# Substitutions in a minibinder against a Eubacteriales GAF domain-containing protein

The target is a GAF domain-containing protein from Eubacteriales.

Target sequence: MKVPKIFRMQIQNALTEQVVQGQGLKEVVNTLSNVLQLTVLLEDRFFQPLYFAKPLAGSEHDEDFIMPSLSQEFWLNGPGRTYYREMTHKKKSIKLPVLKDVPSQYPRLVAPIVVEEEIFGYLTVGCIRDGLESFEIAAITHATTICSVEFLKQLIALKAENSVKGDLIRDLLSG

Starting design, a 64-residue minibinder: MSPEEIYRQNVEAVIAAFIVLYGAKNNLFDYEDSEDGDNPVIIKMLEDEKAEAKRRYYEAKALL

The predicted pose of the binder on its target:
Amino acid sequence: MKVPKIFRMQIQNALTEQVVQGQGLKEVVNTLSNVLQLTVLLEDRFFQPLYFAKPLAGSEHDEDFIMPSLSQEFWLNGPGRTYYREMTHKKKSIKLPVLKDVPSQYPRLVAPIVVEEEIFGYLTVGCIRDGLESFEIAAITHATTICSVEFLKQLIALKAENSVKGDLIRDLLSG
Amino acid sequence: MSPEEIYRQNVEAVIAAFIVLYGAKNNLFDYEDSEDGDNPVIIKMLEDEKAEAKRRYYEAKALL
């Protein structure tokens, strides 16, 4: 489905608004899935699933259309290794094709979520056609940026919490 | 202004600087990935913008 430019801007603004209001990663994943009408998966840095969404409408991608989370072993030591190396070296999205040894019915676009040159997670979109249109890629790029901001917020909060714990340990050791 | 308000303002500044840096990285990558993305004057300009955005990000982060 083609989406007008004004509608794309409104969607990007809604995704940004969710981050400002603290709606979180789950709402980004759900919104992206509904806008694109594609399956969306968010994984942590160890490829463990965090959130999964599929479109609310569309029985045309019936019960056999599943985009399973692939294991860390698949990416590090298995058939995904070459794609993983390219993605992590360039810090850019890669297209994972359908592979013979993996139960996957569609190609995937996998976008790394990068904060300070480190990957904190992966945003994956199922590609049920030959490629994605420019507005779909722009929406995925914007969602990836929003996810990066959410992980940055978590990193800042964790650093503040650890600073408090460190002060407590120093006080105990001084005392 | 309270210490909590100052910290919140500093966090917001870090986030704003991060978004600018992310955009500068994408601008350089998109130019170099384009069909005519080999003009050294343009590459230098985009590299300088990325370097400045990176400097500002870490300066903002140091105030936390």

All structures and binding outcomes here are computational estimates, and none has been measured.

## L64A

The first variant carries L64A, and predicted binding is much weaker than for the starting design, our initial baseline. L64, the binder's last residue, rests against I156 on a target helix. Alanine keeps only a methyl group of that side chain, and the variant cannot be placed on the target with confidence. The leucine's reach and hydrophobic surface probably matter, even at the very end of the chain, so L64 stays.

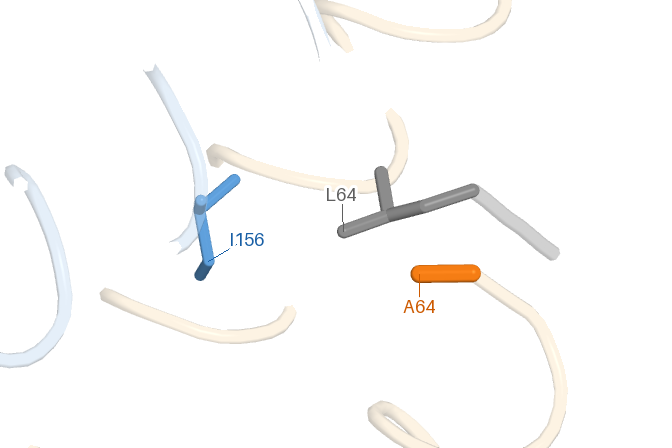
L64A is shown near target I156, with the old side chain in gray, the new one in orange and the target in blue. Each close-up shows one of several predicted models, with close polar atoms joined by dashes; the discussion ignores those that don't recur across predictions.

## Y57N

With Y57N, predicted binding is again far weaker. Y57, on the binder's second helix, both hydrogen-bonds to and lies against E116 in a target loop. Asparagine can form hydrogen bonds too, but it is much shorter and has no ring. No reliable pose emerges, which suggests that a polar group alone cannot replace the tyrosine. The baseline is unchanged.

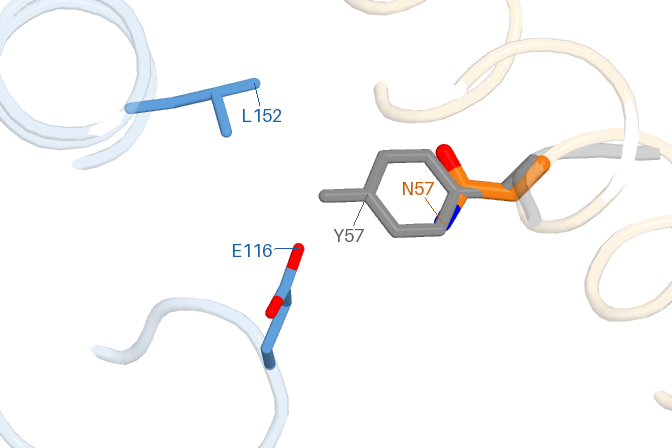
Y57N is shown with target E116 and L152, with the variant overlaid on the baseline pose.

## F18L

F18L gives much weaker predicted binding. F18 projects from the binder's first helix into a largely hydrophobic patch, formed by V115 on a target strand and S148, V149 and L152 on the target helix. Leucine is still hydrophobic, but it trades a flat ring for a smaller, branched shape, and the docking becomes uncertain. Shape appears to count here, and the substitution is dropped.

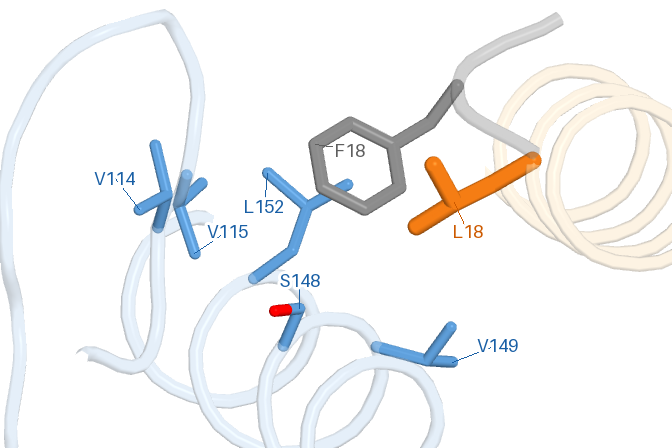
F18L is shown with target V114, V115, S148, V149 and L152.

## Y22H/K61H

Predicted binding is weaker for Y22H/K61H. In the baseline, Y22 on the first helix touches target T145, while K61 on the second lies along target E116 and forms a salt bridge with it. Histidine is smaller than tyrosine and, unlike lysine, mostly uncharged at neutral pH, so either contact could suffer. With both changed and no dependable model of the complex, the loss cannot be assigned to one. Neither is kept.

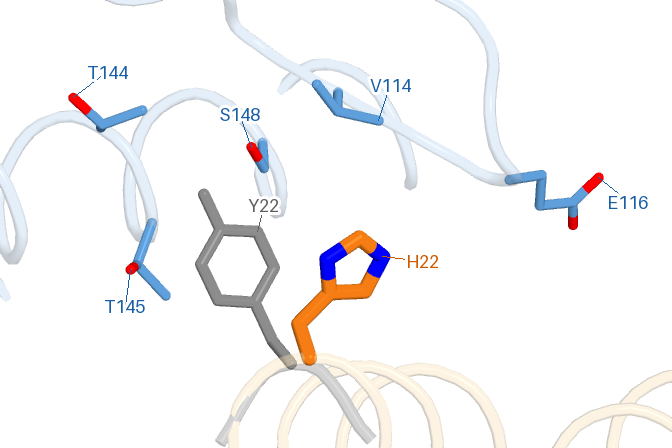
Y22H is shown with target V114, E116, T144, T145 and S148, with the variant superposed on the baseline pose.

## Y57E/Y58F

Y57E/Y58F makes predicted binding far weaker. The variant has no trustworthy pose, so we can reason only from the baseline, where binder Y57 engages target E116 closely and its neighbor Y58 only grazes it. Glutamate at 57 removes the ring and would bring a negative charge up to an acidic residue. That is the likelier problem, though the lost hydroxyl at 58 is not tested separately. Both tyrosines remain.

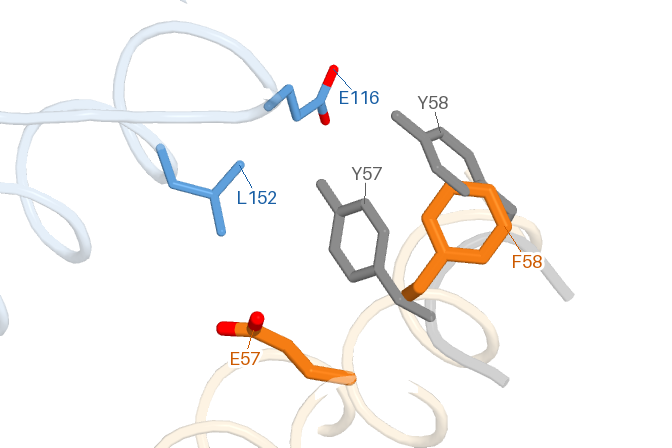
Y57E/Y58F is shown beside target E116 and L152.

## F18M/Y22F

For F18M/Y22F, predicted binding is also much weaker. Methionine puts a flexible chain where the binder's F18 ring meets target V115, S148, V149 and L152, and phenylalanine removes the hydroxyl from Y22, which sits against target T145. The binder's position is left unresolved. The result fits a need for a ring at 18, but Y22F may contribute, and the pair is discarded.

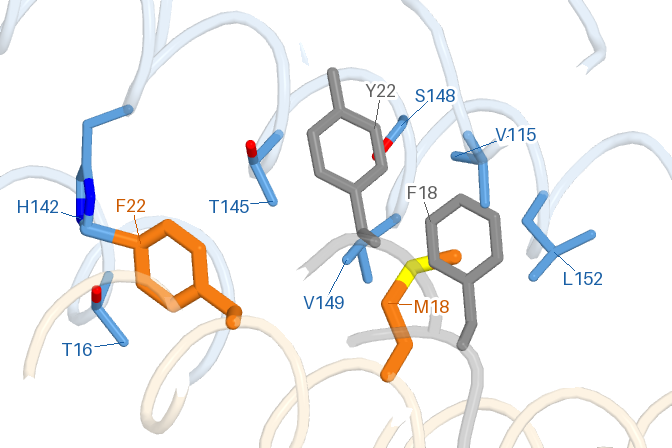
F18M/Y22F is shown with target residues including V115, T145, S148, V149 and L152.

## F18Y

F18Y has weaker predicted binding, though the drop is smaller than with leucine. Tyrosine preserves the ring that faces target V115 and L152 and adds a hydroxyl at its tip. The model is too uncertain to show where that group goes. It may make the side chain too long for the patch, or be buried without a partner. The baseline keeps F18.

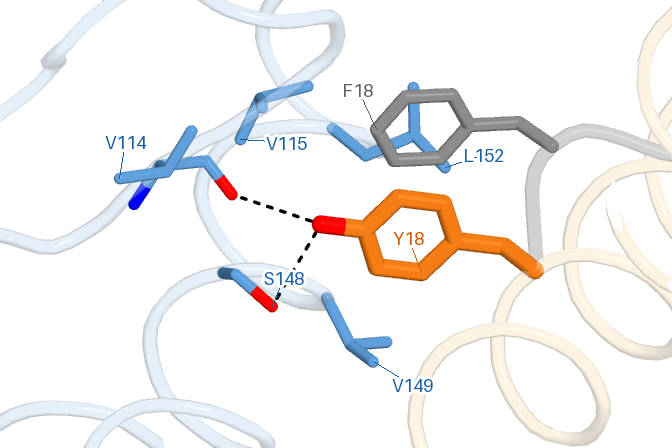
F18Y is shown among target V114, V115, S148, V149 and L152.

## F18Q

Predicted binding becomes much weaker with F18Q. Glutamine could in principle hydrogen-bond to target S148, but its flexible, polar side chain offers little to cover target V115, V149 and L152. No well-defined complex results. As with leucine, losing the ring is a plausible cause, and the variant is set aside.

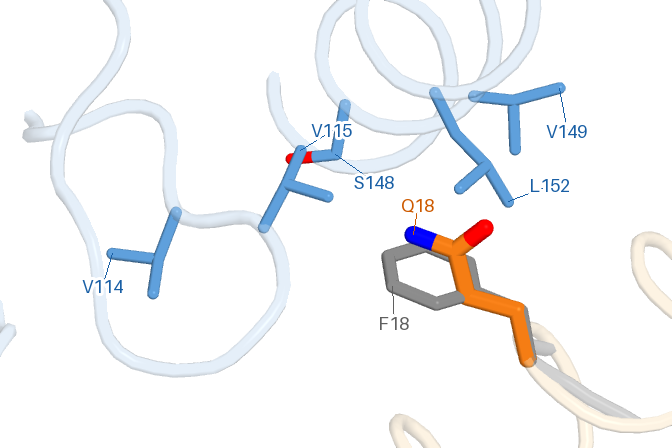
F18Q is shown with target V114, V115, S148, V149 and L152, with the variant overlaid on the baseline pose.

## K61V

K61V leaves predicted binding weaker. Valine has neither the length nor the charge that lets binder K61 pair with target E116, and it is less suited to a helix. The pose is again uncertain, but with this substitution made alone, it is reasonable to infer that a long, basic side chain is useful at 61. The lysine stays.

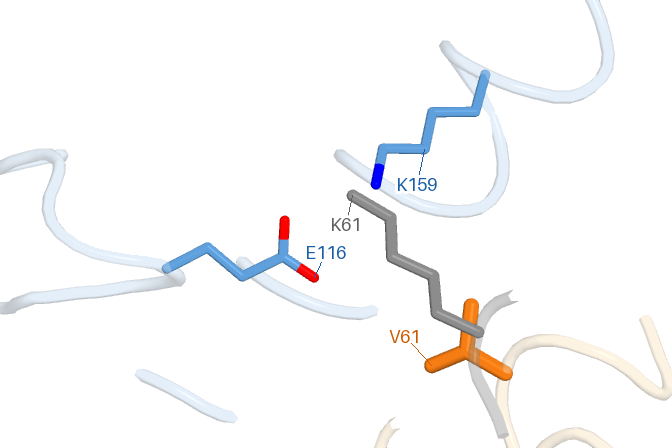
K61V is shown near target E116 and K159.

## F29L

With F29L, predicted binding is stronger. F29, toward the end of the binder's first helix, lies against K92 in a target loop, and leucine maintains that contact. The differences appear elsewhere: binder D30 and D33 each gain a salt bridge to K92, while binder K61 comes near the similarly charged target K159. The smaller side chain may give K92 better access to the aspartates, outweighing any repulsion. This variant becomes the baseline.

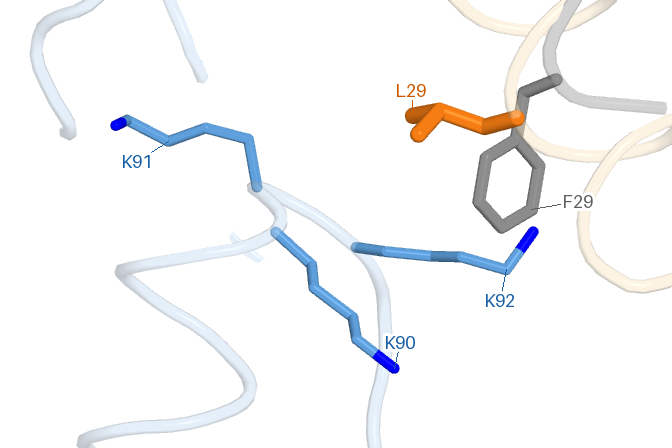
F29L is shown beside target K90, K91 and K92.

## F18H

F18H, made on the F29L background, gives much stronger predicted binding. The histidine ring retains phenylalanine's contacts with target V115, V149 and L152, and adds a hydrogen bond to target S148. The salt bridge from binder D30 to target K92 disappears, so it seems dispensable.

Histidine apparently suits this patch because it combines a compact, flat ring with a polar atom placed to meet the serine. Leucine, methionine and glutamine lack the ring, and tyrosine carries its polar group farther out, although those were all tried before F29L. H18 is carried forward.

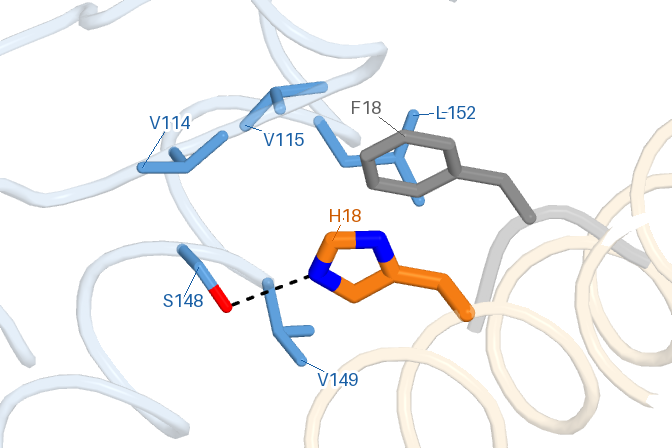
F18H is shown with target V114, V115, S148, V149 and L152.

## K25R/K61R

Predicted binding is stronger for K25R/K61R. On the binder's first helix, K25 forms a salt bridge with target E117, whereas R25 hydrogen-bonds to the backbone of target K91. At 61, arginine keeps the salt bridge to target E116 and remains near target K159, but no longer packs along E116. Binder Y57 also picks up target L152, while binder Y22 loses a contact with target T144.

Arginine preserves the positive charge and offers more hydrogen-bond donors, which could help at either site. Neither substitution can take the credit alone, and both enter the baseline.

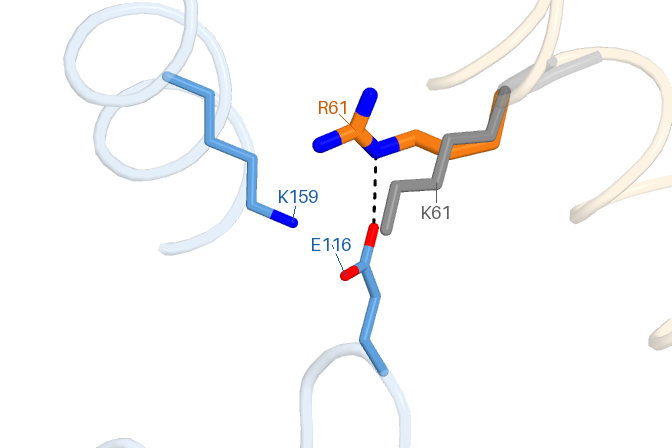
K61R is shown with target E116 and K159.

## H18G

H18G makes predicted binding far weaker. Without a side chain, binder position 18 loses its hydrogen bond to target S148 and its contact with target V115, and only brushes V149 and L152. The pose shifts: binder V14 meets target I156, binder I15 meets target L152, and binder Y22 leaves target V114 to hydrogen-bond with the backbone of E116. These new contacts do not make up the loss. The ring probably anchors the helix, which glycine may also destabilize, so H18 is retained.

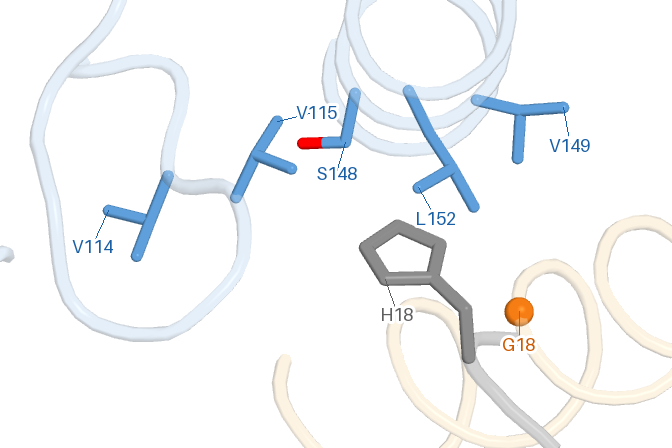
H18G is shown with target V114, V115, S148, V149 and L152.

## Y22W

Y22W yields weaker predicted binding. In the current baseline, binder Y22 hydrogen-bonds to the backbone of target V114 and nestles against V114, T145 and S148. Tryptophan keeps the hydrogen bond and the contacts with V114 and S148, but loses T145. Tyrosine's shape seems better for spanning the target's strand and helix, and it stays.

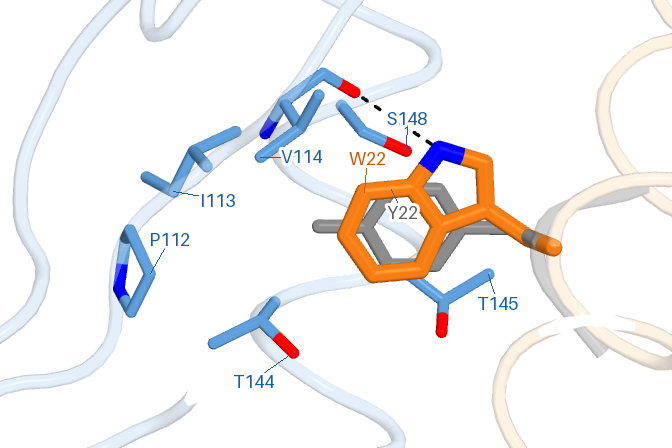
Y22W is shown with target P112, I113, V114, T144, T145 and S148.

## N26E

With N26E, predicted binding is essentially unchanged. Binder N26, which hydrogen-bonds to target K92 in the starting design, now rests on target T141. Glutamate does the same without forming a salt bridge, and binder I19 gains a contact with target T145. The added charge brings no evident benefit, and the baseline keeps asparagine.

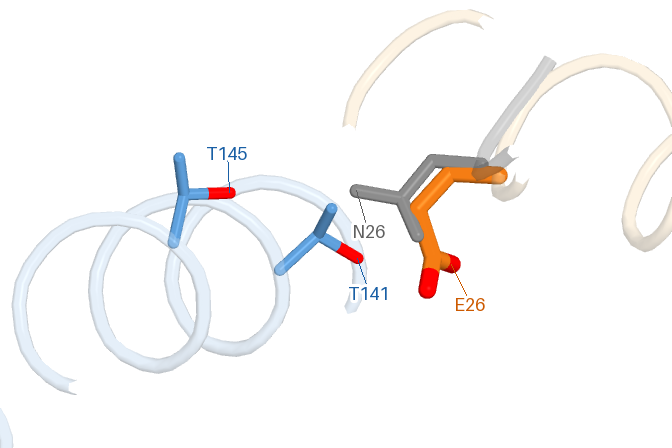
N26E is shown near target T141 and T145.

## Y57K

Predicted binding is much weaker with Y57K. The lysine does form a salt bridge with target E116, but it gives up tyrosine's packing against both E116 and L152, and binder H18 loses contact with target V115. Together with the asparagine and glutamate variants, this suggests that position 57 needs the ring's broad surface, and that a complementary charge cannot replace it. Y57 is kept.

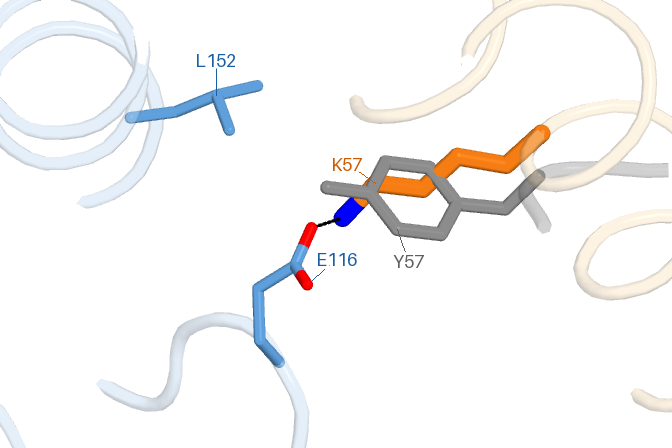
Y57K is shown with target E116 and L152.

## Y58W

Y58W leaves predicted binding about the same. Binder Y58 sits at the rim of the interface, just skimming target E116 and E117. The larger tryptophan makes fuller contact with E116, but extra surface at this edge appears to be worth little. The substitution is not adopted.

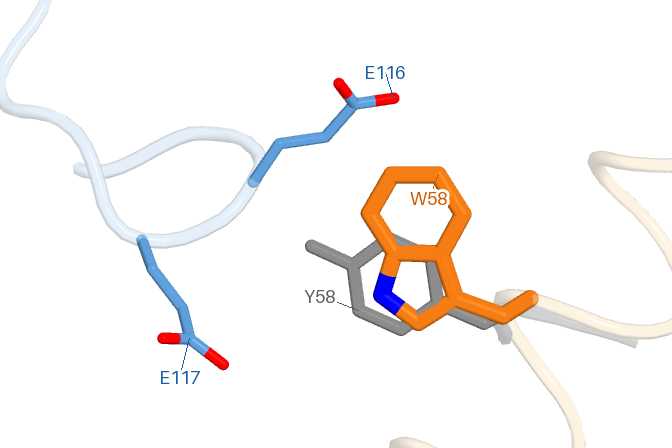
Y58W is shown beside target E116 and E117.

## The final design

The best design carries F18H/K25R/F29L/K61R. Its predicted binding is much stronger than that of the starting design, and its interface is modelled with confidence.

Final sequence: MSPEEIYRQNVEAVIAAHIVLYGARNNLLDYEDSEDGDNPVIIKMLEDEKAEAKRRYYEARALL

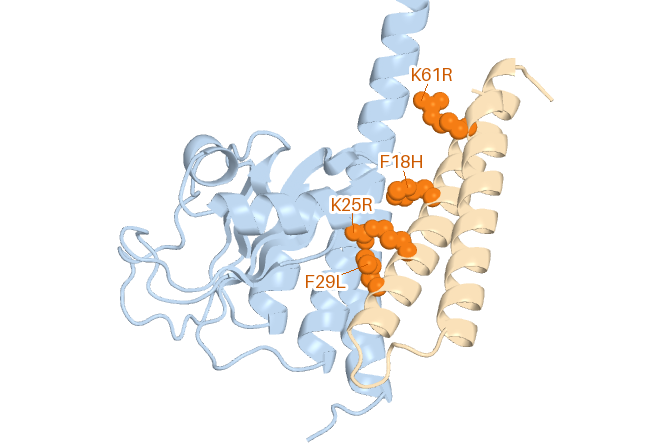
The final complex is shown with the target in pale blue, the binder in pale orange and the side chains that differ from the start as orange spheres.

## What this target wants from a binder

At the center, the predictions favor a compact ring at binder position 18, best of all histidine, which covers target V115, V149 and L152 while hydrogen-bonding to S148. They favor tyrosine on either side: Y22 links the target's V114 backbone to T145 and S148, and Y57 spans target E116 and L152. Aliphatic binder residues line the target helix, with L64 and V11 on I156, I15 on K153 and I19 on V149. Of these, only L64 is tested.

At the target's loops, the predictions favor a long, basic residue at binder position 61 facing E116, and leucine over phenylalanine at 29, where it shares K92 with binder D33. Arginines at 25 and 61 are favored as a pair, with R25 reaching the target's K91 backbone. Binder K54 also pairs with target E117, though it is never varied. Positions 26 and 58 tolerate glutamate and tryptophan, respectively, without gain.

The changes to avoid, by these predictions, are removing the ring at 18 or 57, enlarging it at 18 or 22, and shortening the side chain at 61 or 64. A new salt bridge is unlikely to repay the loss of a well-seated ring.